# Designing a helical minibinder against the loops of ribosomal protein uS8

This site on small ribosomal subunit protein uS8 poses a mixed chemical problem. One loop offers proline, alanine and leucine for hydrophobic packing, a nearby helix carries acidic side chains, and exposed backbone groups need hydrogen-bond partners once water is displaced. A binder has to suit all of these with one face.

Target sequence: MRHSLLADCLSTINNTEDVGKDECLVKASNLVLDVLKTIQREGYIGEFEEIKDGKGGKFKVKLLGKINKCKIIKPHFSVAKDEFEKWEKRYLPAKGLGVLIVSTSRGIMTHQQAKEEGVGGKLIAYIY

Starting binder, 66 residues: GEQERILPFLAGEFKKFYGSAYKLKKLVPLTEQMIELVESERFKEKLRKIIKIIEAQIAYLEYIAQ

Predicted structure:
């Protein structure tokens, strides 16, 4: 956790959503960017912009109050293309509600997209 | 099936957030999404009743906060 920028990012988003604030700052990385793009496409966050700070930069993320929970999954379990249902049941409250974020050979995507593309990967986070 | 996961989840969330109008307010849209996803009309009615219970607690919390 202490060495994962994504874990810090999701913890910050989750805690900020818990108190109803409408924005937060998270440290930038390529993985954080890809995850933010994914959860934005799913409608969980609003716009975000990079803020250059002379170091690695940060993202300023607009929050919409639409996240009930988001969290890193540790360890990053390997999942075959036909195994997503058991992990969905473990981390999400209902079938079809929420998303698992999966790191695949084709990039960061939701478990639904990974299933449609016929790829497995590593589970890295859940959101609902 | 669906009822086996949804009802314990909602019971747990309601208990956890019983004192927080804000967190309970976020639980309402989540429950509404569940209604759209389940197929049983009898279960949909149960979920609608749960929403009314959640909304009653929200109203109480907002009343005592004024």
């Amino acid at each position: 956790m202490r060495h994962s920028l994504l874990a810090d990012c999701l913890s910050t988003i989750n805690n900020t959503e818990d108190v109803g604030k409408d924005e937060c700052l998270v440290k930038a990385s390529n993985l954080v960017l890809d995850v933010l793009k994914t959860i934005q496409r799913e409608g969980y966050i609003g716009e975000f912009e990079e803020i250059k700070d002379g170091k690695g930069g940060k993202f300023k993320v607009k929050l919409l109050g639409k996240i009930n929970k988001c969290k890193i999954i540790k360890p990053h379990f390997s999942v075959a293309k036909d195994e997503f249902e058991k992990w969905e049941k473990r981390y999400l409250p209902a079938k079809g509600l929420g998303v698992l974020i999966v790191s695949t050979s084709r990039g960061i995507m939701t478990h639904q997209q990974a299933k449609e593309e016929g790829v497995g990967g590593k589970l890295i986070a859940y959101i609902y | 099936g669906e009822q086996e996961r949804i009802l314990p989840f909602l019971a747990g969330e309601f208990k956890k957030f019983y004192g927080s109008a804000y967190k309970l307010k976020k639980l309402v849209p989540l429950t509404e999404q569940m209604i759209e996803l389940v197929e049983s009309e009898r279960f949909k009615e149960k979920l609608r009743k749960i929403i009314k219970i959640i909304e009653a607690q929200i109203a109480y919390l907002e009343y005592i906060a004024q």

The structures here are computed, and every outcome reflects a predicted assessment of the interface rather than a measured affinity.

In the starting model, binder helix 1 sets Arg5, Ile6 and Phe9 along the target loop from Leu92 to Leu97, with Phe9 also reaching target Tyr128. Helix 2 covers the same loop with Leu30, Gln33, Met34 and Leu37, while its Tyr22, Lys23 and Lys26 face the target's acidic Glu17 and Asp18. Each step is made from the best design so far and compared with it.

## Around the binding face

Step 1, p.Gly1Ser + p.Thr31Ile + p.Ile50Val, outperforms the starting design in silico. These positions, at the N-terminus, in helix 2 and in helix 3, make no steady target contact before or after. Elsewhere, binder Arg5 gains a hydrogen bond to the backbone of target Glu88, and binder Leu30 loses contact with target Asn68. A small shift in how the helices sit may be responsible, but no substitution can be singled out. All three are carried forward.

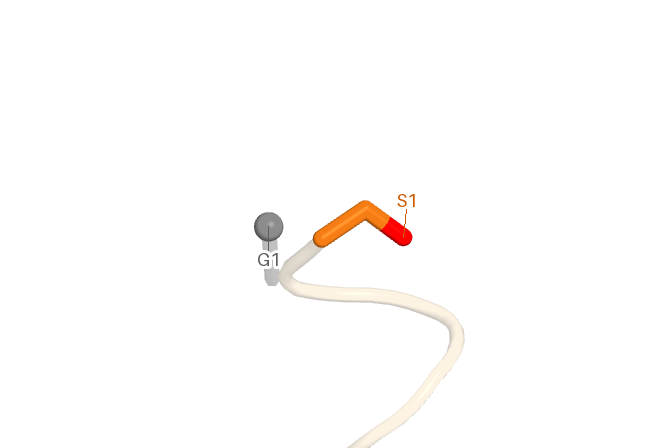
The p.Gly1Ser site, with the old residue in gray and the new in orange; target residues, blue in these close-ups, are too distant to appear here. Only one of the repeated predictions is pictured each time, with dashes for its possible hydrogen bonds; the description keeps to bonds found in a majority of the models.

## The hydrophobic loop and the acidic patch

Step 2 makes p.Phe9Trp + p.Tyr22Thr + p.Leu30Tyr, and the design ranks far lower. Beforehand, binder Phe9 rests against target Pro93 and Tyr128, Leu30 against target Leu97 and Tyr128, and Tyr22 bonds to the backbone of target Glu17. The variant cannot be placed reliably, so its contacts are unknown. Enlarging two side chains beside Tyr128 could crowd that surface, although losing the ring at position 22 may matter too.

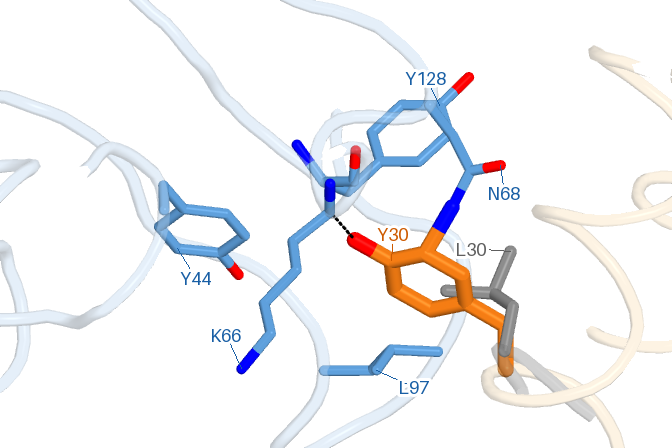
Binder p.Leu30Tyr with target Tyr44, Lys66, Asn68, Leu97 and Tyr128.

For step 3, p.Arg5Thr + p.Lys23Tyr, the predicted effect is strongly negative. In the best design so far, Arg5 bonds to the backbone of target Glu88 and Leu92 and lies against Lys89 and Ala94, while binder Lys23 forms a salt bridge with target Asp18. No dependable binding arrangement emerges afterwards. Threonine is probably too short to replace arginine's reach, and tyrosine has no positive charge to offer the aspartate.

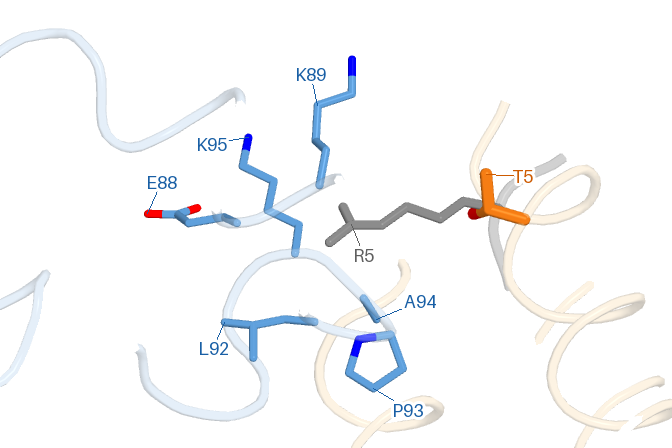
Binder p.Arg5Thr with target Glu88, Lys89 and Leu92 through Lys95.

Step 4, p.Glu2Gln + p.Phe9Trp + p.Lys23His, underperforms in silico. Trp9 still meets target Pro93 and Tyr128, so the larger ring can be accommodated. However, Gln2 only grazes target Lys95, whose backbone Glu2 had bonded, and His23 exchanges the salt bridge with target Asp18 for a backbone hydrogen bond. Binder Arg5 also switches from the backbone of target Glu88 to that of Lys89 and leaves Ala94. Poorer polar pairing is a plausible cause, though the tryptophan may contribute.

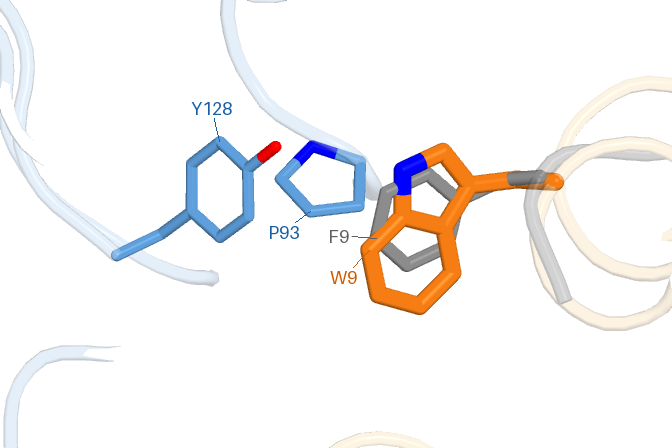
Binder p.Phe9Trp beside target Pro93 and Tyr128.

With p.Phe9Trp + p.Tyr22Arg, the step 5 design is expected to be a weaker binder. Trp9 keeps the same partners as phenylalanine. Tyr22 had engaged target Glu17 and Gly20, whereas Arg22 bonds to the Asp18 backbone and leans on Val19. Binder Arg5 rearranges its backbone bonds, and binder Lys26 loses contact with target Gly65. Every design with Trp9 has fallen behind, which casts suspicion on the bulkier ring without isolating it.

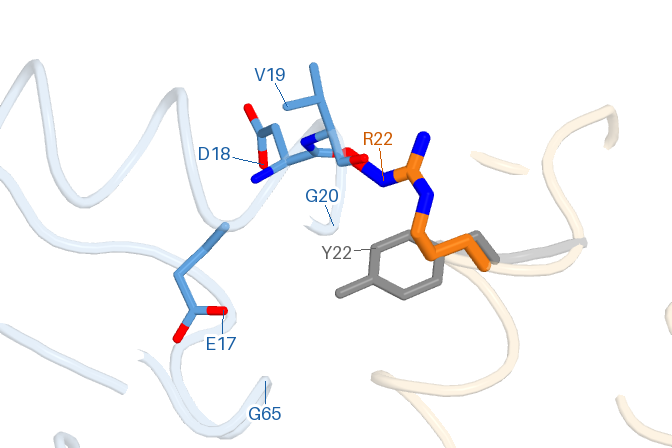
Binder p.Tyr22Arg with target Glu17 through Gly20 and Gly65.

Step 6 is p.Phe9Ala alone, and it ranks far lower. The phenyl ring had covered target Pro93 and Tyr128, and with only a methyl group there, the model finds no convincing placement for the binder. This loss belongs to one position. Aromatic rings sit well against both proline and tyrosine, so Phe9 probably serves as a hydrophobic anchor.

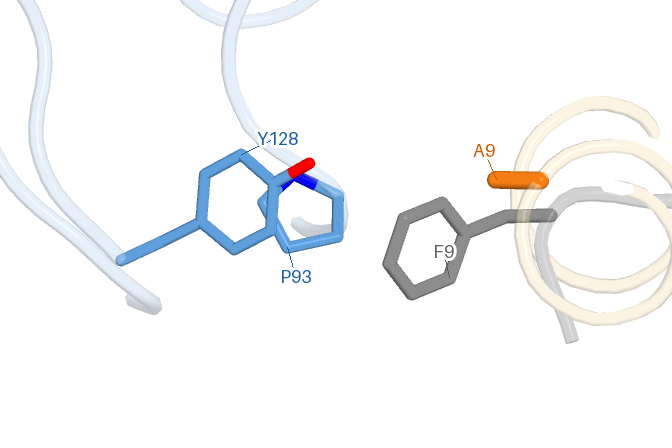
Binder p.Phe9Ala beside target Pro93 and Tyr128.

The predicted effect of step 7, p.Tyr22Arg + p.Lys23Arg, is neutral. Arg22 trades tyrosine's bond to target Glu17 for backbone bonds to Asp18 and Val19. Arg23 preserves the salt bridge with target Asp18 and adds a bond to the Asn68 backbone. Possibly offsetting this, binder Lys16 approaches the like-charged target Lys69, and binder Arg5 loses its bond to target Glu88. The acidic patch appears to tolerate arginine, but neither substitution is kept.

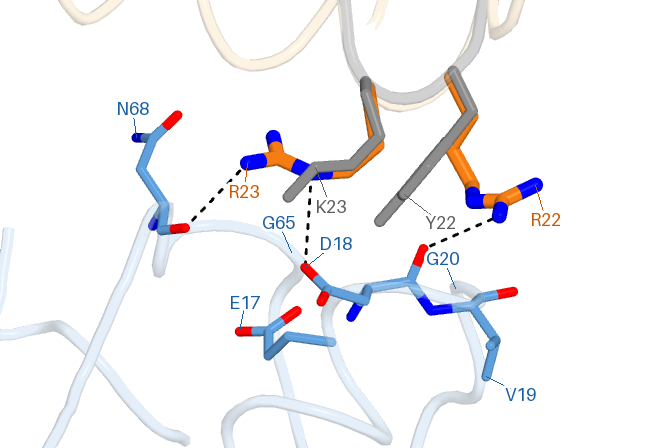
Binder p.Tyr22Arg + p.Lys23Arg with target Glu17 through Gly20, Gly65 and Asn68.

Step 8, p.Phe9Tyr + p.Gln33Asn + p.Leu37Val, underperforms by a wide margin in silico. Tyr9 retains target Pro93 and Tyr128, and Asn33 retains target Leu97. Val37, however, only skims target Lys95 and Gly96, where leucine had nestled against Gly96 and Leu97. Binder Arg5 also loses target Glu88 and Ala94. Valine's shorter reach may leave the loop poorly covered, although the added hydroxyl at position 9 or the shorter amide at 33 could also cost something.

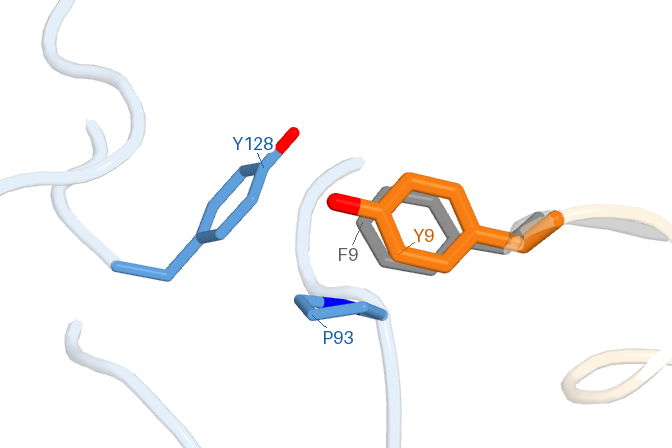
Binder p.Phe9Tyr beside target Pro93 and Tyr128.

Step 9 introduces p.Glu2Asp + p.Leu30Ile, with a negative predicted effect. The shorter Asp2 loses the backbone bond to target Lys95, and binder Arg5 loses its bond to target Glu88. Ile30 keeps target Leu97 and Tyr128 and adds Asn68, so extra contact does not ensure a higher rank. Either reduced reach at position 2 or a β-branched residue within helix 2 could explain the decline.

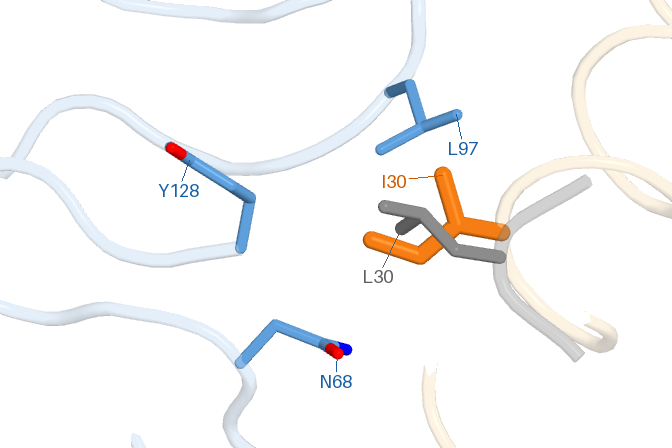
Binder p.Leu30Ile with target Asn68, Leu97 and Tyr128.

## The framework behind the contacts

In step 10, p.Ser20Asp + p.Glu36Gly gives a design expected to be a much stronger binder. Neither position, in the loop before helix 2 and within that helix, steadily touches the target in either form. Nearby, binder Lys23 gains a bond to the backbone of target Asn68, while binder Tyr22 gives up its bond to target Glu17 and settles against Asp18. Aspartate might stabilize the start of helix 2, but the contacts do not explain so large a gain. Both substitutions are carried forward.

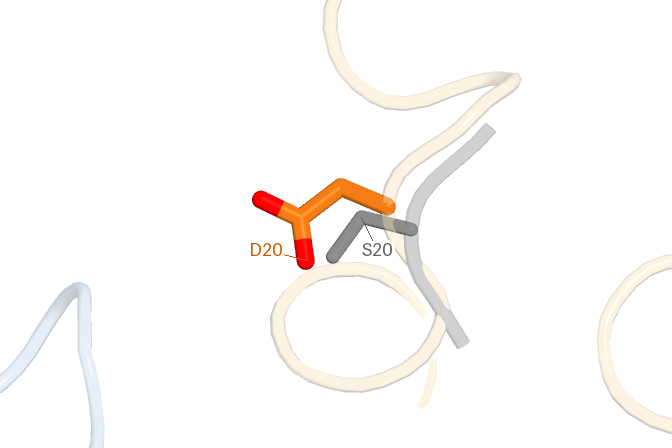
Binder p.Ser20Asp, with no target residue near enough to draw.

Step 11, p.Lys46Val + p.Gln57Arg + p.Tyr63Phe, ranks higher. All three lie in helix 3, without steady target contacts before or after. Binder Lys16 moves close to target Lys69, and binder Arg5 loses its bond to target Glu88. Neither change accounts for an improvement, so an effect on the binder's own fold is possible, and the Glu88 bond looks dispensable. This becomes the best design so far.

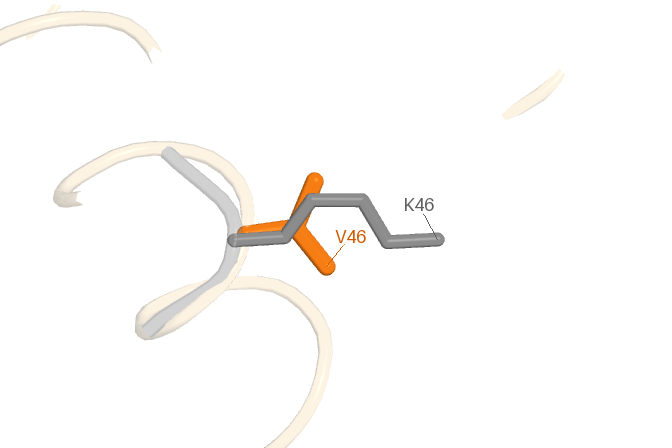
Binder p.Lys46Val, with no target residue within drawing range.

For step 12, p.Pro8Ala, the predicted effect is positive. Neither residue makes a lasting target contact, and the interface contacts are unchanged. Position 8 lies in helix 1 between binder Arg5 and Phe9. Proline lacks the amide hydrogen used in helical hydrogen bonding, so alanine probably gives those residues a more regular helix to sit on. Ala8 is kept.

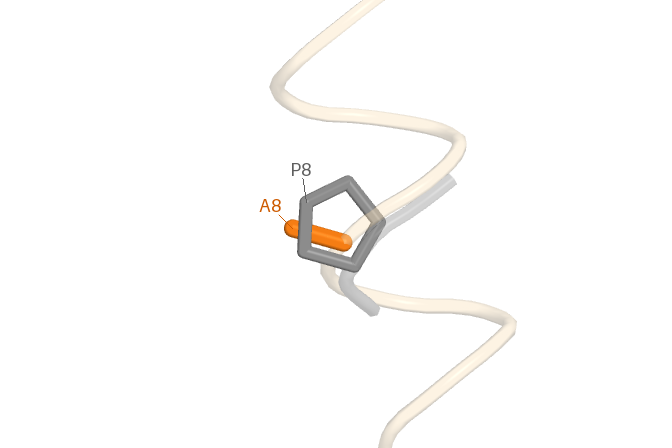
Binder p.Pro8Ala, with no target residue close enough to show.

Step 13, p.Ser1Gly + p.Gly36Glu, ranks about the same. Both positions return to their starting residues and remain off the interface, while binder Arg5 loses contact with target Ala94. This suggests that Ser1 and Gly36 are not needed to sustain the earlier gains, although opposing effects could cancel. The best design so far retains both.

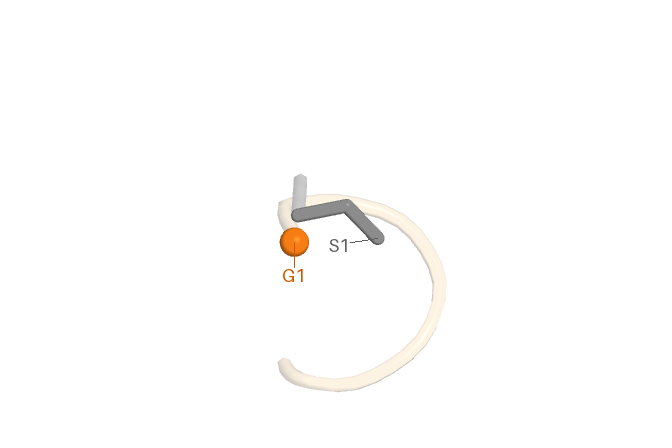
Binder p.Ser1Gly, with the target too distant to draw.

Step 14 makes p.Ala11Pro + p.Ile31Thr and underperforms heavily in silico. Neither site contacts the target steadily in either design, yet binder Arg5 loses a bond to the backbone of target Lys89. A proline just beyond Phe9 probably distorts helix 1, which would agree with step 12. Thr31 also undoes part of step 1, so the proline cannot take sole blame.

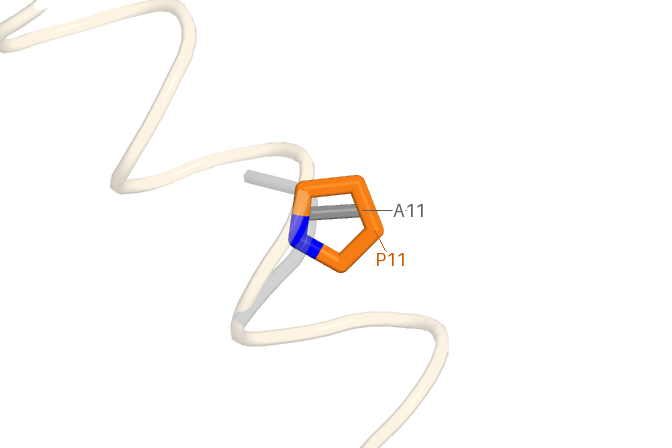
Binder p.Ala11Pro, with no target residue near enough to appear.

## The contact helices and helix 3

With p.Phe9Val + p.Lys26Ile + p.Gln33Val, step 15 is expected to yield a far weaker binder. Lys26 had formed a salt bridge with target Glu17, bonded to the backbone of Glu17 and Ile67, and rested against Gly65. An isoleucine side chain can supply none of those polar interactions. The valines also replace the ring against target Pro93 and Tyr128 and the glutamine against target Leu97. The variant's placement is too uncertain to read new contacts, and the Phe9 loss alone might suffice, given step 6.

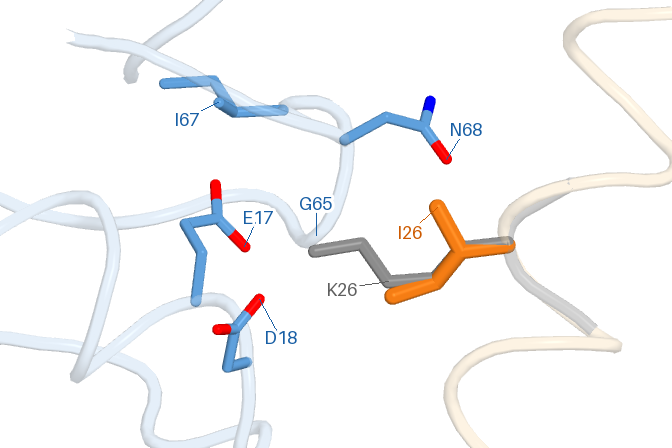
Binder p.Lys26Ile laid onto the earlier design's pose, with target Glu17, Asp18, Gly65, Ile67 and Asn68.

Step 16, p.Lys49Ala + p.Ala56Met + p.Phe63Tyr, leaves the ranking essentially unchanged. Old and new residues alike sit in helix 3 without steady target contact, and the only interface change is that binder Arg5 leaves target Ala94. This helix seems to tolerate the substitutions, but they are not adopted.

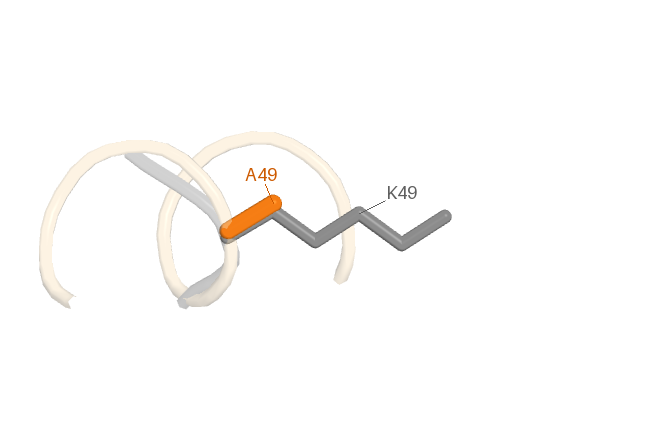
Binder p.Lys49Ala, with no target residue close enough to draw.

## The whole interface

The overall best design comes from step 12 and ranks far higher than the start, with a confidently predicted interface. It carries p.Gly1Ser + p.Pro8Ala + p.Ser20Asp + p.Thr31Ile + p.Glu36Gly + p.Lys46Val + p.Ile50Val + p.Gln57Arg + p.Tyr63Phe.

Final sequence: SEQERILAFLAGEFKKFYGDAYKLKKLVPLIEQMIGLVESERFKEVLRKVIKIIEARIAYLEFIAQ

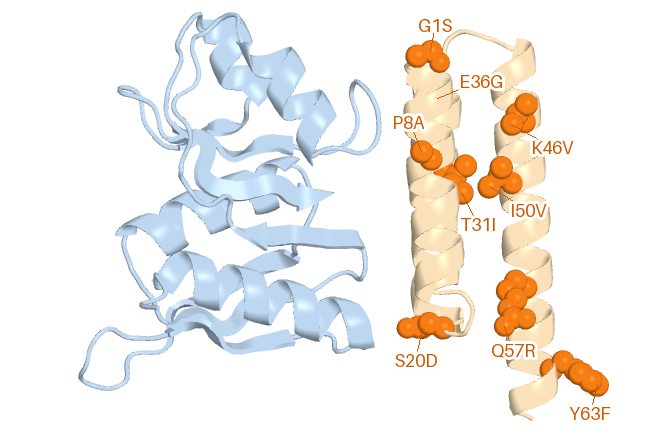
The final complex, with the target pale blue, the binder pale orange and side chains that differ from the start as orange spheres.

The predictions favor keeping the original contact residues and refining the framework, since every retained substitution lies outside direct contact. The clearest preference is phenylalanine at binder position 9, against target Pro93 and Tyr128. Alanine there is strongly disfavored, and designs with valine, tyrosine or tryptophan all rank lower, though always alongside other substitutions. Binder Ile6, Leu30, Gln33, Met34 and Leu37 complete the cover over the target loop, where mostly nonpolar side chains with enough reach appear to suit.

For the polar contacts, the favored designs keep Glu2 and Arg5, long side chains that reach target backbone, with positive residues at 23 and 26 facing target Asp18 and Glu17. These preferences are inferred from combined substitutions. The predictions argue against shortening those side chains, removing the salt bridges or putting proline in helix 1.